The starting design is a helical minibinder of 78 residues, modelled against a DUF4116 domain-containing protein from Vibrio.

Target: MYRILPKCLLNQWHYEKLIKLNGVFLKWIPQEMKNYDLCFDALSSDGTLLKYVPNELIDKPMCYEALCRNNNARACVPDSLWDAHCERIIAKKLNGYHCSYI

Starting design: MSEAELIELFFTGLAELLVETLKQRKEEGKIDRKELKKAKREIRKELKERLKDFLEEEISDEEFERILRSIEKIIDEL

This is the structural model for those sequences.
Amino acid sequence: MYRILPKCLLNQWHYEKLIKLNGVFLKWIPQEMKNYDLCFDALSSDGTLLKYVPNELIDKPMCYEALCRNNNARACVPDSLWDAHCERIIAKKLNGYHCSYI
Amino acid sequence: MSEAELIELFFTGLAELLVETLKQRKEEGKIDRKELKKAKREIRKELKERLKDFLEEEISDEEFERILRSIEKIIDEL
């Protein structure tokens, strides 16, 4: 950081708070600041945000979360990670089931 | 919500979080009045430069000026 501000004024905590405000902001966060937890939190808002997750961070738990949140995330799931669990998630949502715990 | 409204929410949210950080440091005695003025200028400058990245493609000149005024209002409350 080449600013006069101390480096700690502009840090990971600010990006985490922004993602909690709106997950769409993931697309404007610097690539080097996109860690696993930040990306996973964004997916909880909208599964199609998987398209903004760095490829090296995408794993099966993220794909399952994204599909649970939005069937349209199917287009964003790498073929290598598509499995029977992904298909079960899509099938449940097409039959009108909602993953509600309350 | 429009793209311009999302961009405004992003920048004003970031400005509020940065101002909150400065308020905390001021209350803890970790930043003096001169340092605070300097930090406010740098936040304004940085956010303006980042907002310029959205001109022409995502926001108009009018939207840019409106969002910039919102950012400045937040910073000036400190």

The binder's first helix makes most of the contact. Its Leu6, Ile7, Leu9 and Phe10 cover a hydrophobic patch around target Val24, Phe25 and Trp28, while Leu14, Leu17 and Leu18 continue toward target Leu9, Leu10 and His14. Binder Glu3 forms a salt bridge with target Lys27, and the second helix adds Glu42 and Phe54.

All structures and outcomes here come from computation, with nothing measured at the bench. Each step makes replacements in the binder and is compared with the incumbent, the best design so far.

## Step 1: Leu17Ile and Arg25Met

Leu17 rests against target Trp13, His14, Lys17 and Leu18, while Arg25 grazes target Cys8 and Leu9. What do Leu17Ile and Arg25Met do together?

The design ranks worse. Ile17 loses target Trp13, and Met25 finds no lasting partner. Branching nearer the backbone may shorten the reach at 17, though either replacement could be responsible.

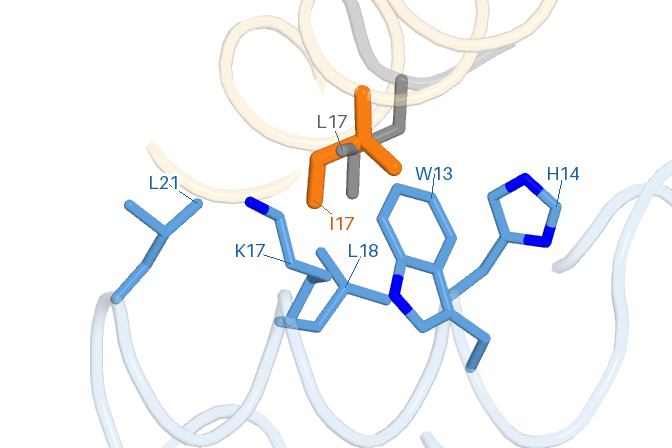
Leu17Ile by target Trp13, His14, Lys17 and Leu18, with the old side chain gray, the new one orange and target residues blue. Throughout, dashed lines are the polar contacts of just the one model drawn; only those that persist from model to model count as bonds in the text.

## Step 2: Leu17Phe

How does Leu17Phe fare in that same site, between target Trp13 and Leu18?

Predicted affinity is about unchanged, so the starting design stays. The ring keeps target Lys17 and Leu18 but trades Trp13 and His14 for Leu21, apparently an even exchange.

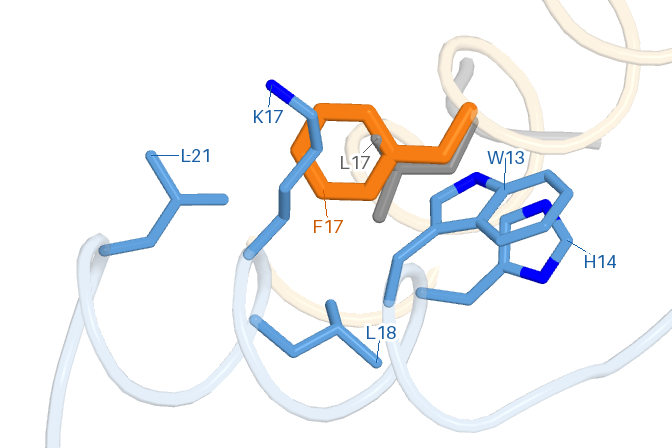
Leu17Phe among target Trp13, His14, Lys17, Leu18 and Leu21.

## Step 3: Phe10Tyr and Leu22Lys

Phe10 nestles among target Leu18, Phe25 and Trp28, and Leu22 touches target Leu9. What follows from Phe10Tyr with Leu22Lys?

Predicted affinity falls sharply, and the binder cannot be placed reliably. Both replacements bring polar groups to greasy contacts, where shedding water is probably costly.

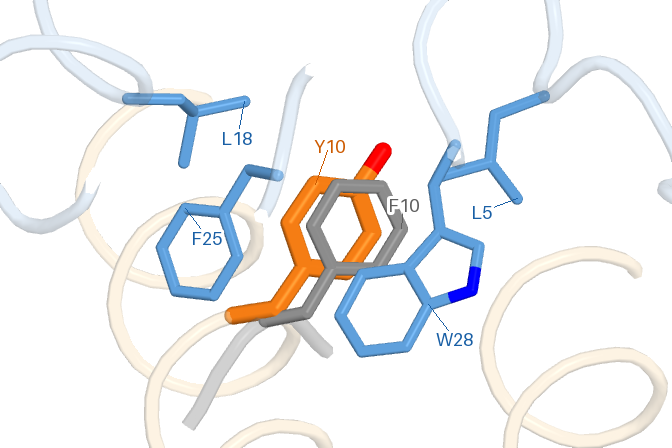
Phe10Tyr with target Leu18, Phe25 and Trp28.

## Step 4: Gly13Trp

Gly13, in the first helix, only brushes target Leu18 and Leu21. What happens with Gly13Trp?

It ranks far worse, with no trustworthy binding position. The large indole is probably too bulky for the gap between helix and target.

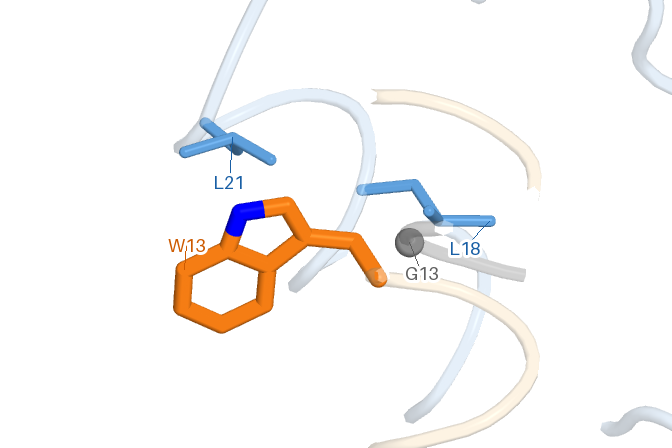
Gly13Trp facing target Leu18 and Leu21.

## Step 5: Ile7Val and Glu42Lys

Ile7 leans on target Trp28, and Glu42 on target Leu5. Where do Ile7Val and Glu42Lys leave the design?

It ranks about level and is not kept. Val7 still reaches target Trp28, while Lys42 just skims target Pro6 and Leu9. The charge at 42 seems to matter little here.

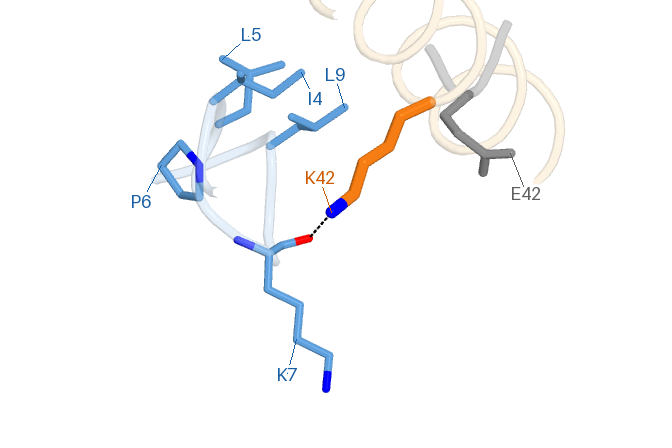
Glu42Lys near target Leu5, Pro6 and Leu9.

## Step 6: Leu17Met and Glu46Pro

Leu17 lies along target Trp13, His14, Lys17 and Leu18; Glu46, in the second helix, has no regular partner. What comes of Leu17Met with Glu46Pro?

Predicted affinity is much lower, and the modelled arrangement is uncertain. Proline, which cannot donate a helical hydrogen bond, is the likelier cause, although methionine is not tested alone.

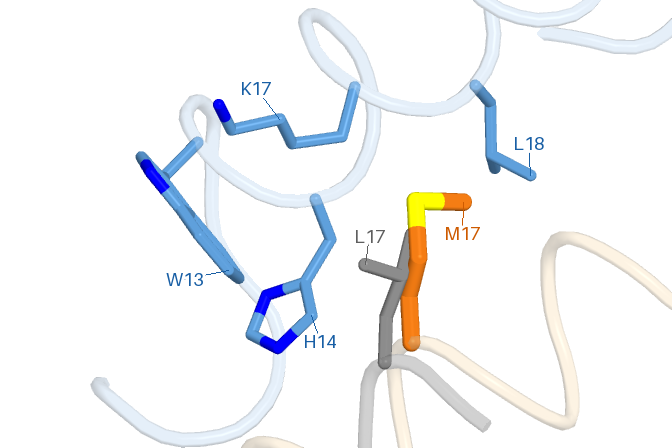
Leu17Met laid onto the earlier design's pose, beside target Trp13, His14, Lys17 and Leu18.

## Step 7: Leu6Val

Leu6 contacts target Val24 and Trp28. How much difference does Leu6Val make?

The design ranks far worse and has no dependable fit. Valine is shorter and less comfortable in a helix, so it may leave this end of the patch poorly covered.

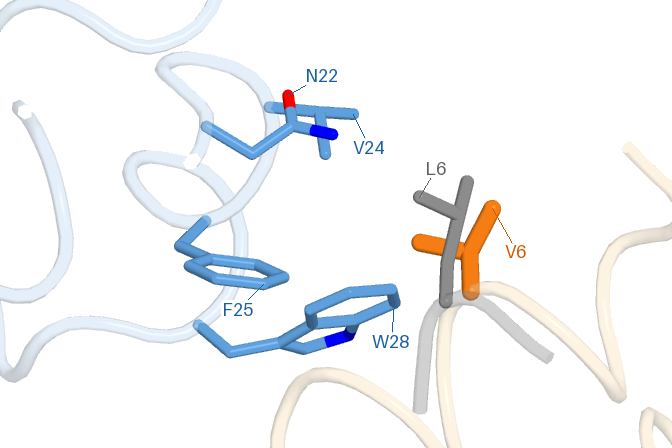
Leu6Val opposite target Val24, Phe25 and Trp28.

## Step 8: Gly13Ile and Ala39Ser

Gly13 sits just off target Leu18 and Leu21, and Ala39 makes no consistent contact. What do Gly13Ile and Ala39Ser bring?

Predicted affinity holds roughly steady, leaving the incumbent in place. Ile13 meets target Leu18, Leu21 and Phe25, and Ser39 stays unengaged. Binder Leu17 loses target Leu18, which may cancel the gain.

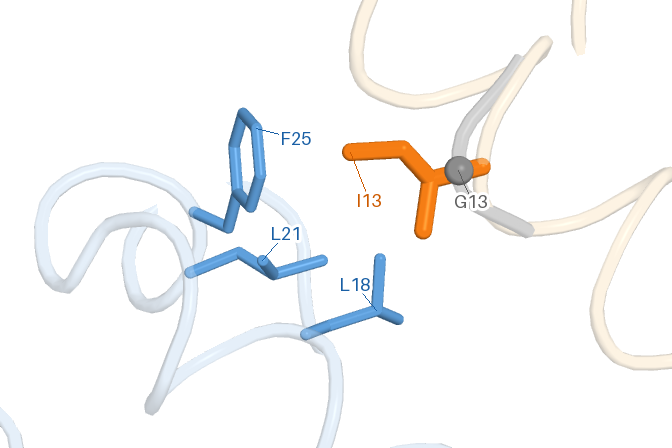
Gly13Ile with target Leu18, Leu21 and Phe25.

## Step 9: Phe10Met and Arg25Lys

Phe10 is held by target Leu18, Phe25 and Trp28, while Arg25 hovers near target Cys8 and Leu9. What is the effect of Phe10Met with Arg25Lys?

Predicted affinity rises, and this becomes the incumbent. Met10 keeps the same partners, and the binder shifts: Lys25 and Ile31 reach target Ile4, Leu22 meets target Leu5, and Glu3 meets target Trp28. These gains may outweigh Leu17 leaving target Leu18 and Thr21 losing its hydrogen bond to target His14. Neither replacement can be credited alone.

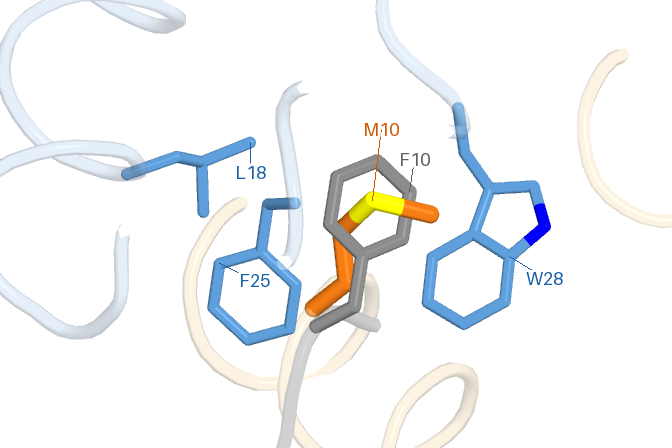
Phe10Met among target Leu18, Phe25 and Trp28.

## Step 10: Leu6Tyr

Leu6 still lies on target Val24 and Trp28. How does Leu6Tyr do in the new incumbent?

It ranks worse. Tyr6 adds target Phe25 and binder Leu14 gains target His14, but Lys25 lets go of target Ile4. Fitting the ring may disturb the far end of the helix.

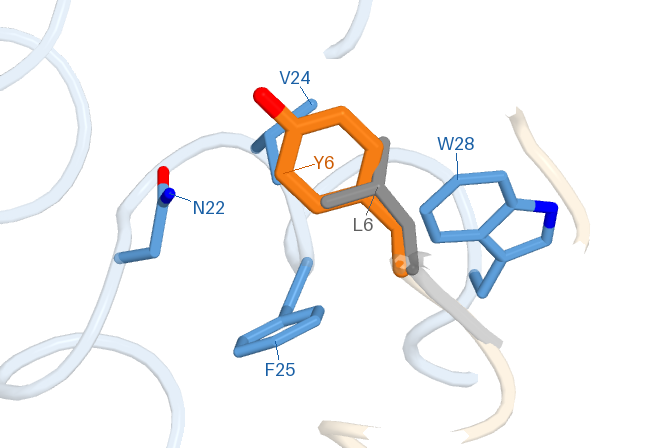
Leu6Tyr beside target Val24, Phe25 and Trp28.

## Step 11: Met10Phe and Val19Ile

Met10 touches target Leu18, Phe25 and Trp28, whereas Val19 has no steady contact. What about Met10Phe with Val19Ile?

Predicted affinity is higher, and both are carried forward along with Lys25. Phe10 has the same neighbors, and Ile19 remains off the target. Binder Leu17 regains target Leu18, while Arg50 rests on target Leu10 and hydrogen bonds to target Tyr15. A rigid ring may seat the binder better, though Ile19 could help indirectly.

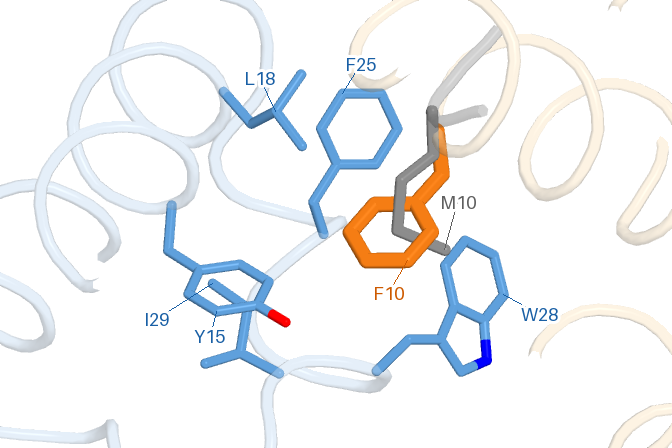
Met10Phe with target Tyr15, Leu18, Phe25, Trp28 and Ile29.

## Step 12: Phe10Leu and Glu42Arg

Phe10 again occupies the pocket of target Leu18, Phe25 and Trp28, and Glu42 grazes target Leu5 and Leu9. How do Phe10Leu and Glu42Arg compare?

They rank far worse. Leu10 keeps the pocket and adds target Leu5, and Arg42 lies on target Leu9. But the binder moves, and despite other new contacts, Glu3 loses target Lys27 and Trp28 and Leu17 loses target His14. That displacement may be the cost, whichever replacement drives it.

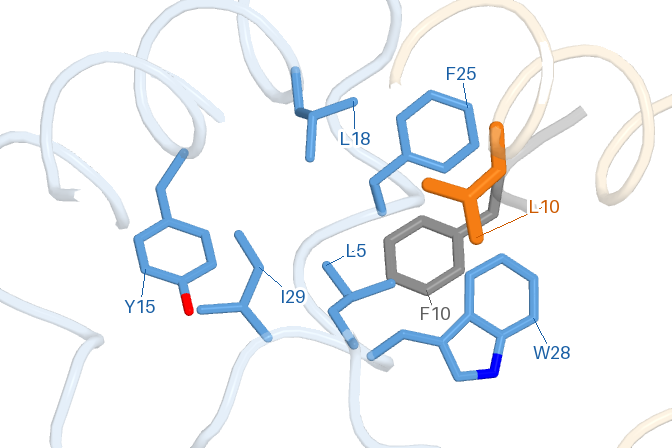
Phe10Leu near target Leu5, Leu18, Phe25 and Trp28.

## Step 13: Thr21Val and Leu47Val

Thr21 now has no stable partner, and Leu47, in the second helix, lightly touches target Leu10. What do Thr21Val and Leu47Val change?

Predicted affinity falls steeply. Neither valine engages the target, and binder Glu46 picks up target Leu10. The contacts do not explain so large a loss; the binder's own helices may be weakened.

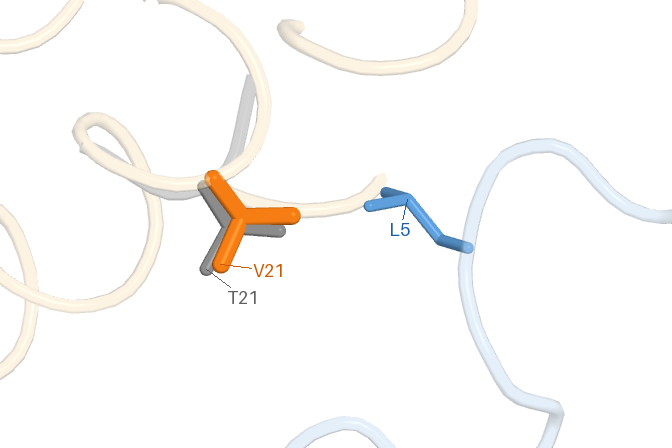
Thr21Val near target Leu5.

## Step 14: Gly13Val and Ile43Phe

Gly13 is at the edge of target Leu18, and Ile43 presses on target Leu5. How does the design respond to Gly13Val with Ile43Phe?

It ranks much worse. Val13 meets target Leu18 and Leu21, and Phe43 switches to target Leu9. Binder Glu3, Leu17 and Leu22 lose target Trp28, Leu18 and Leu5 respectively, suggesting that added bulk disturbs the fit along the helix.

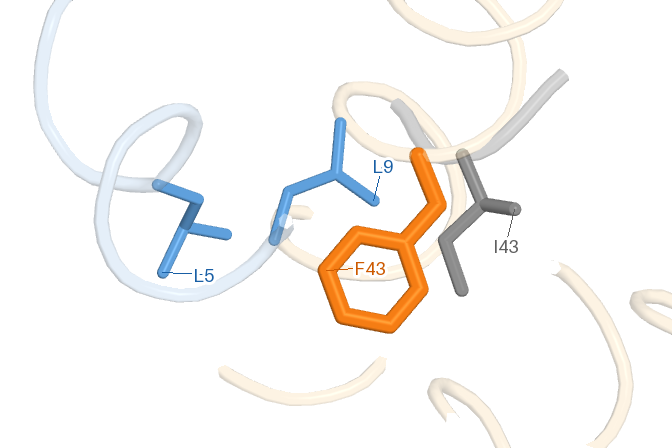
Ile43Phe by target Leu5 and Leu9.

## Step 15: Leu9Gln and Glu16Asp

Binder Leu9 covers target Phe25, while Glu16 has no lasting contact. What results from Leu9Gln and Glu16Asp?

Predicted affinity is lower. Gln9 keeps target Phe25 and hydrogen bonds to target Asn22; Asp16 stays free. The binder shifts, restoring Thr21's bond to target His14, but its Glu3, Leu18 and Leu22 lose target Trp28, His14 and Leu5. The new hydrogen bonds seem not to repay the lost packing.

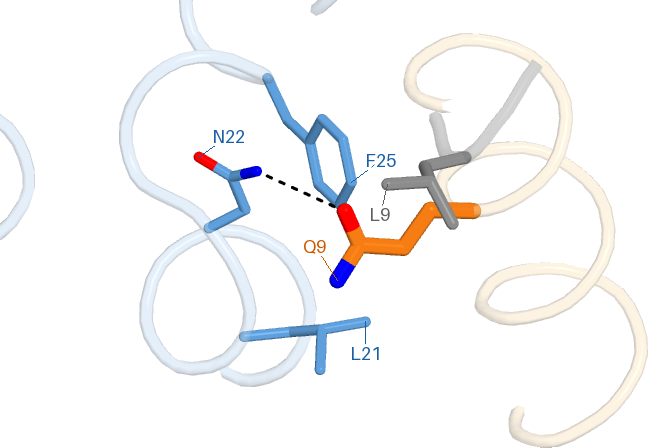
Leu9Gln with target Leu21, Asn22 and Phe25.

## Step 16: Leu9Asp and Phe10Asp

Binder Leu9 and Phe10 share target Phe25, and Phe10 also touches target Leu18 and Trp28. What happens with Leu9Asp and Phe10Asp?

The pair ranks far worse, and no convincing complex emerges. Burying negative charges against a hydrophobic surface is probably very costly.

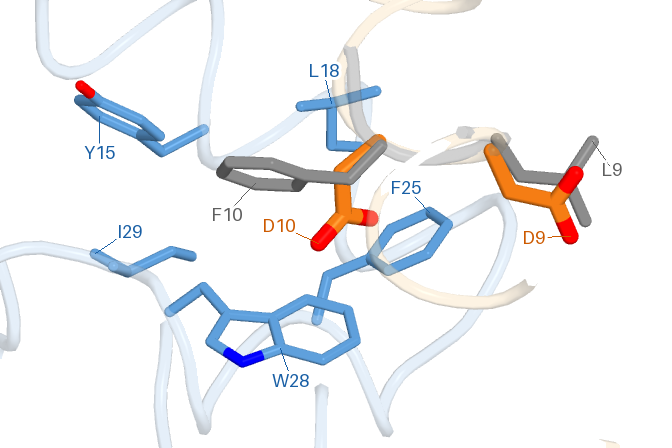
Leu9Asp and Phe10Asp laid onto the earlier design's pose, near target Leu18, Phe25 and Trp28.

## Step 17: Leu6Tyr

Leu6 contacts target Val24 and Trp28, in an incumbent that now has Phe10 and Ile19. What does Leu6Tyr do here?

Predicted affinity rises, making this the incumbent. Tyr6 keeps both partners, and binder Phe10 extends to target Ile29. The same replacement ranked worse alongside Met10 and Val19, so its value depends on context, plausibly on the ring one helical turn away.

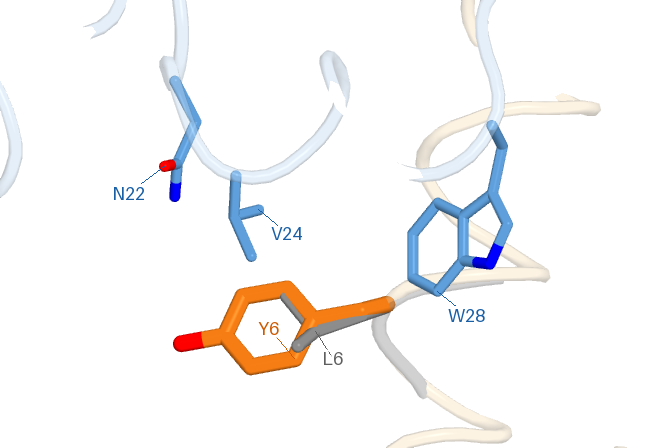
Leu6Tyr with target Asn22, Val24 and Trp28.

## Step 18: Ile7Leu and Leu17Val

Ile7 borders target Trp28, and Leu17 spans target Trp13, His14, Lys17 and Leu18. How do Ile7Leu and Leu17Val turn out?

Predicted affinity is far lower, and the binder's placement is unreliable. Valine may be too short for the site at 17, though the effect of Leu7 cannot be separated.

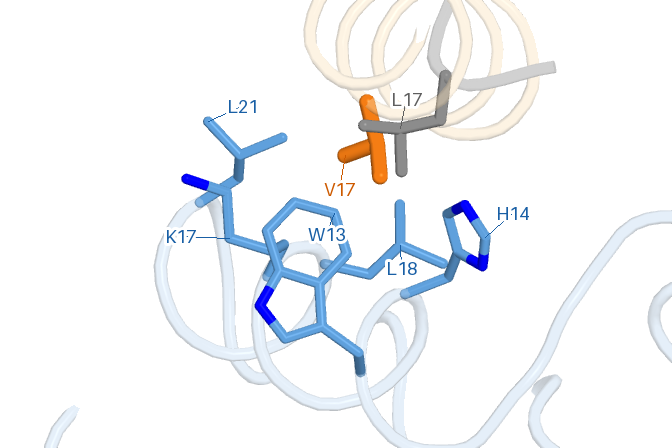
Leu17Val facing target Trp13, His14, Lys17 and Leu18.

## Step 19: Asp76Asn

Asp76 sits in the third helix, with no regular target contact. Does Asp76Asn matter?

It ranks about the same and is not adopted. Asn76 also stays clear of the target, which probably explains the result, although binder Lys25 loses a hydrogen bond to the backbone of target Ile4.

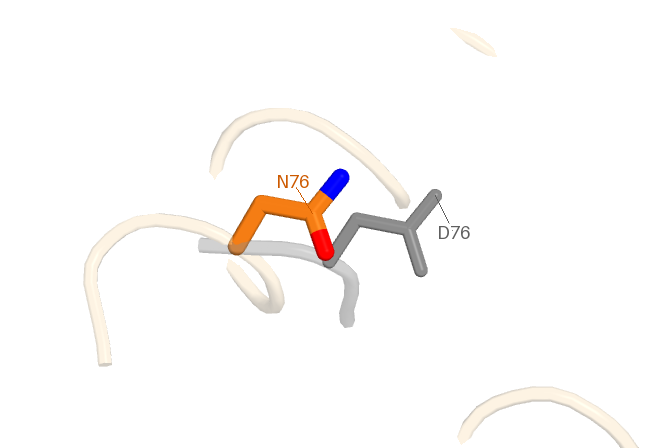
Asp76Asn, with no target residue close enough to be drawn.

## What this target wants

The best design is the incumbent from step 17. It carries Leu6Tyr, Val19Ile and Arg25Lys, ranks far better than the start, and has a confidently predicted interface.

Final design: MSEAEYIELFFTGLAELLIETLKQKKEEGKIDRKELKKAKREIRKELKERLKDFLEEEISDEEFERILRSIEKIIDEL

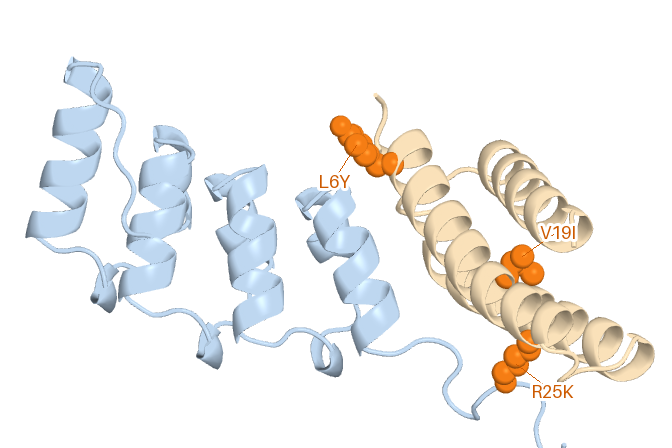
The final complex, with the target pale blue, the binder pale orange and side chains that differ from the start as orange spheres.

The predictions favor a helix with a continuous hydrophobic face. On target Val24, Phe25 and Trp28, they favor phenylalanine at binder position 10, tyrosine at 6 when Phe10 and Ile19 are present, and aliphatic side chains at 7 and 9, with Glu3 pairing with target Lys27 at the rim. Further along, binder Leu14, Leu17 and Leu18 cover the surface around target Leu10, His14 and Leu18; phenylalanine is tolerated at 17.

In the final model, binder Lys25, Ile31, Glu35, Ala39 and Ile43 gather around target Ile4 and Leu5, while Arg50 bonds to target Tyr15 and Phe54 meets target Trp28. Most of these are not tested singly.

The predictions argue against valine at binder position 6 and tryptophan at 13. Less directly, since these come in pairs, they disfavor polar or charged groups at 9 and 10, valine at 17, and proline or additional valines within the helices. They favor replacements that preserve contact along the whole first helix, each judged alongside its current neighbors.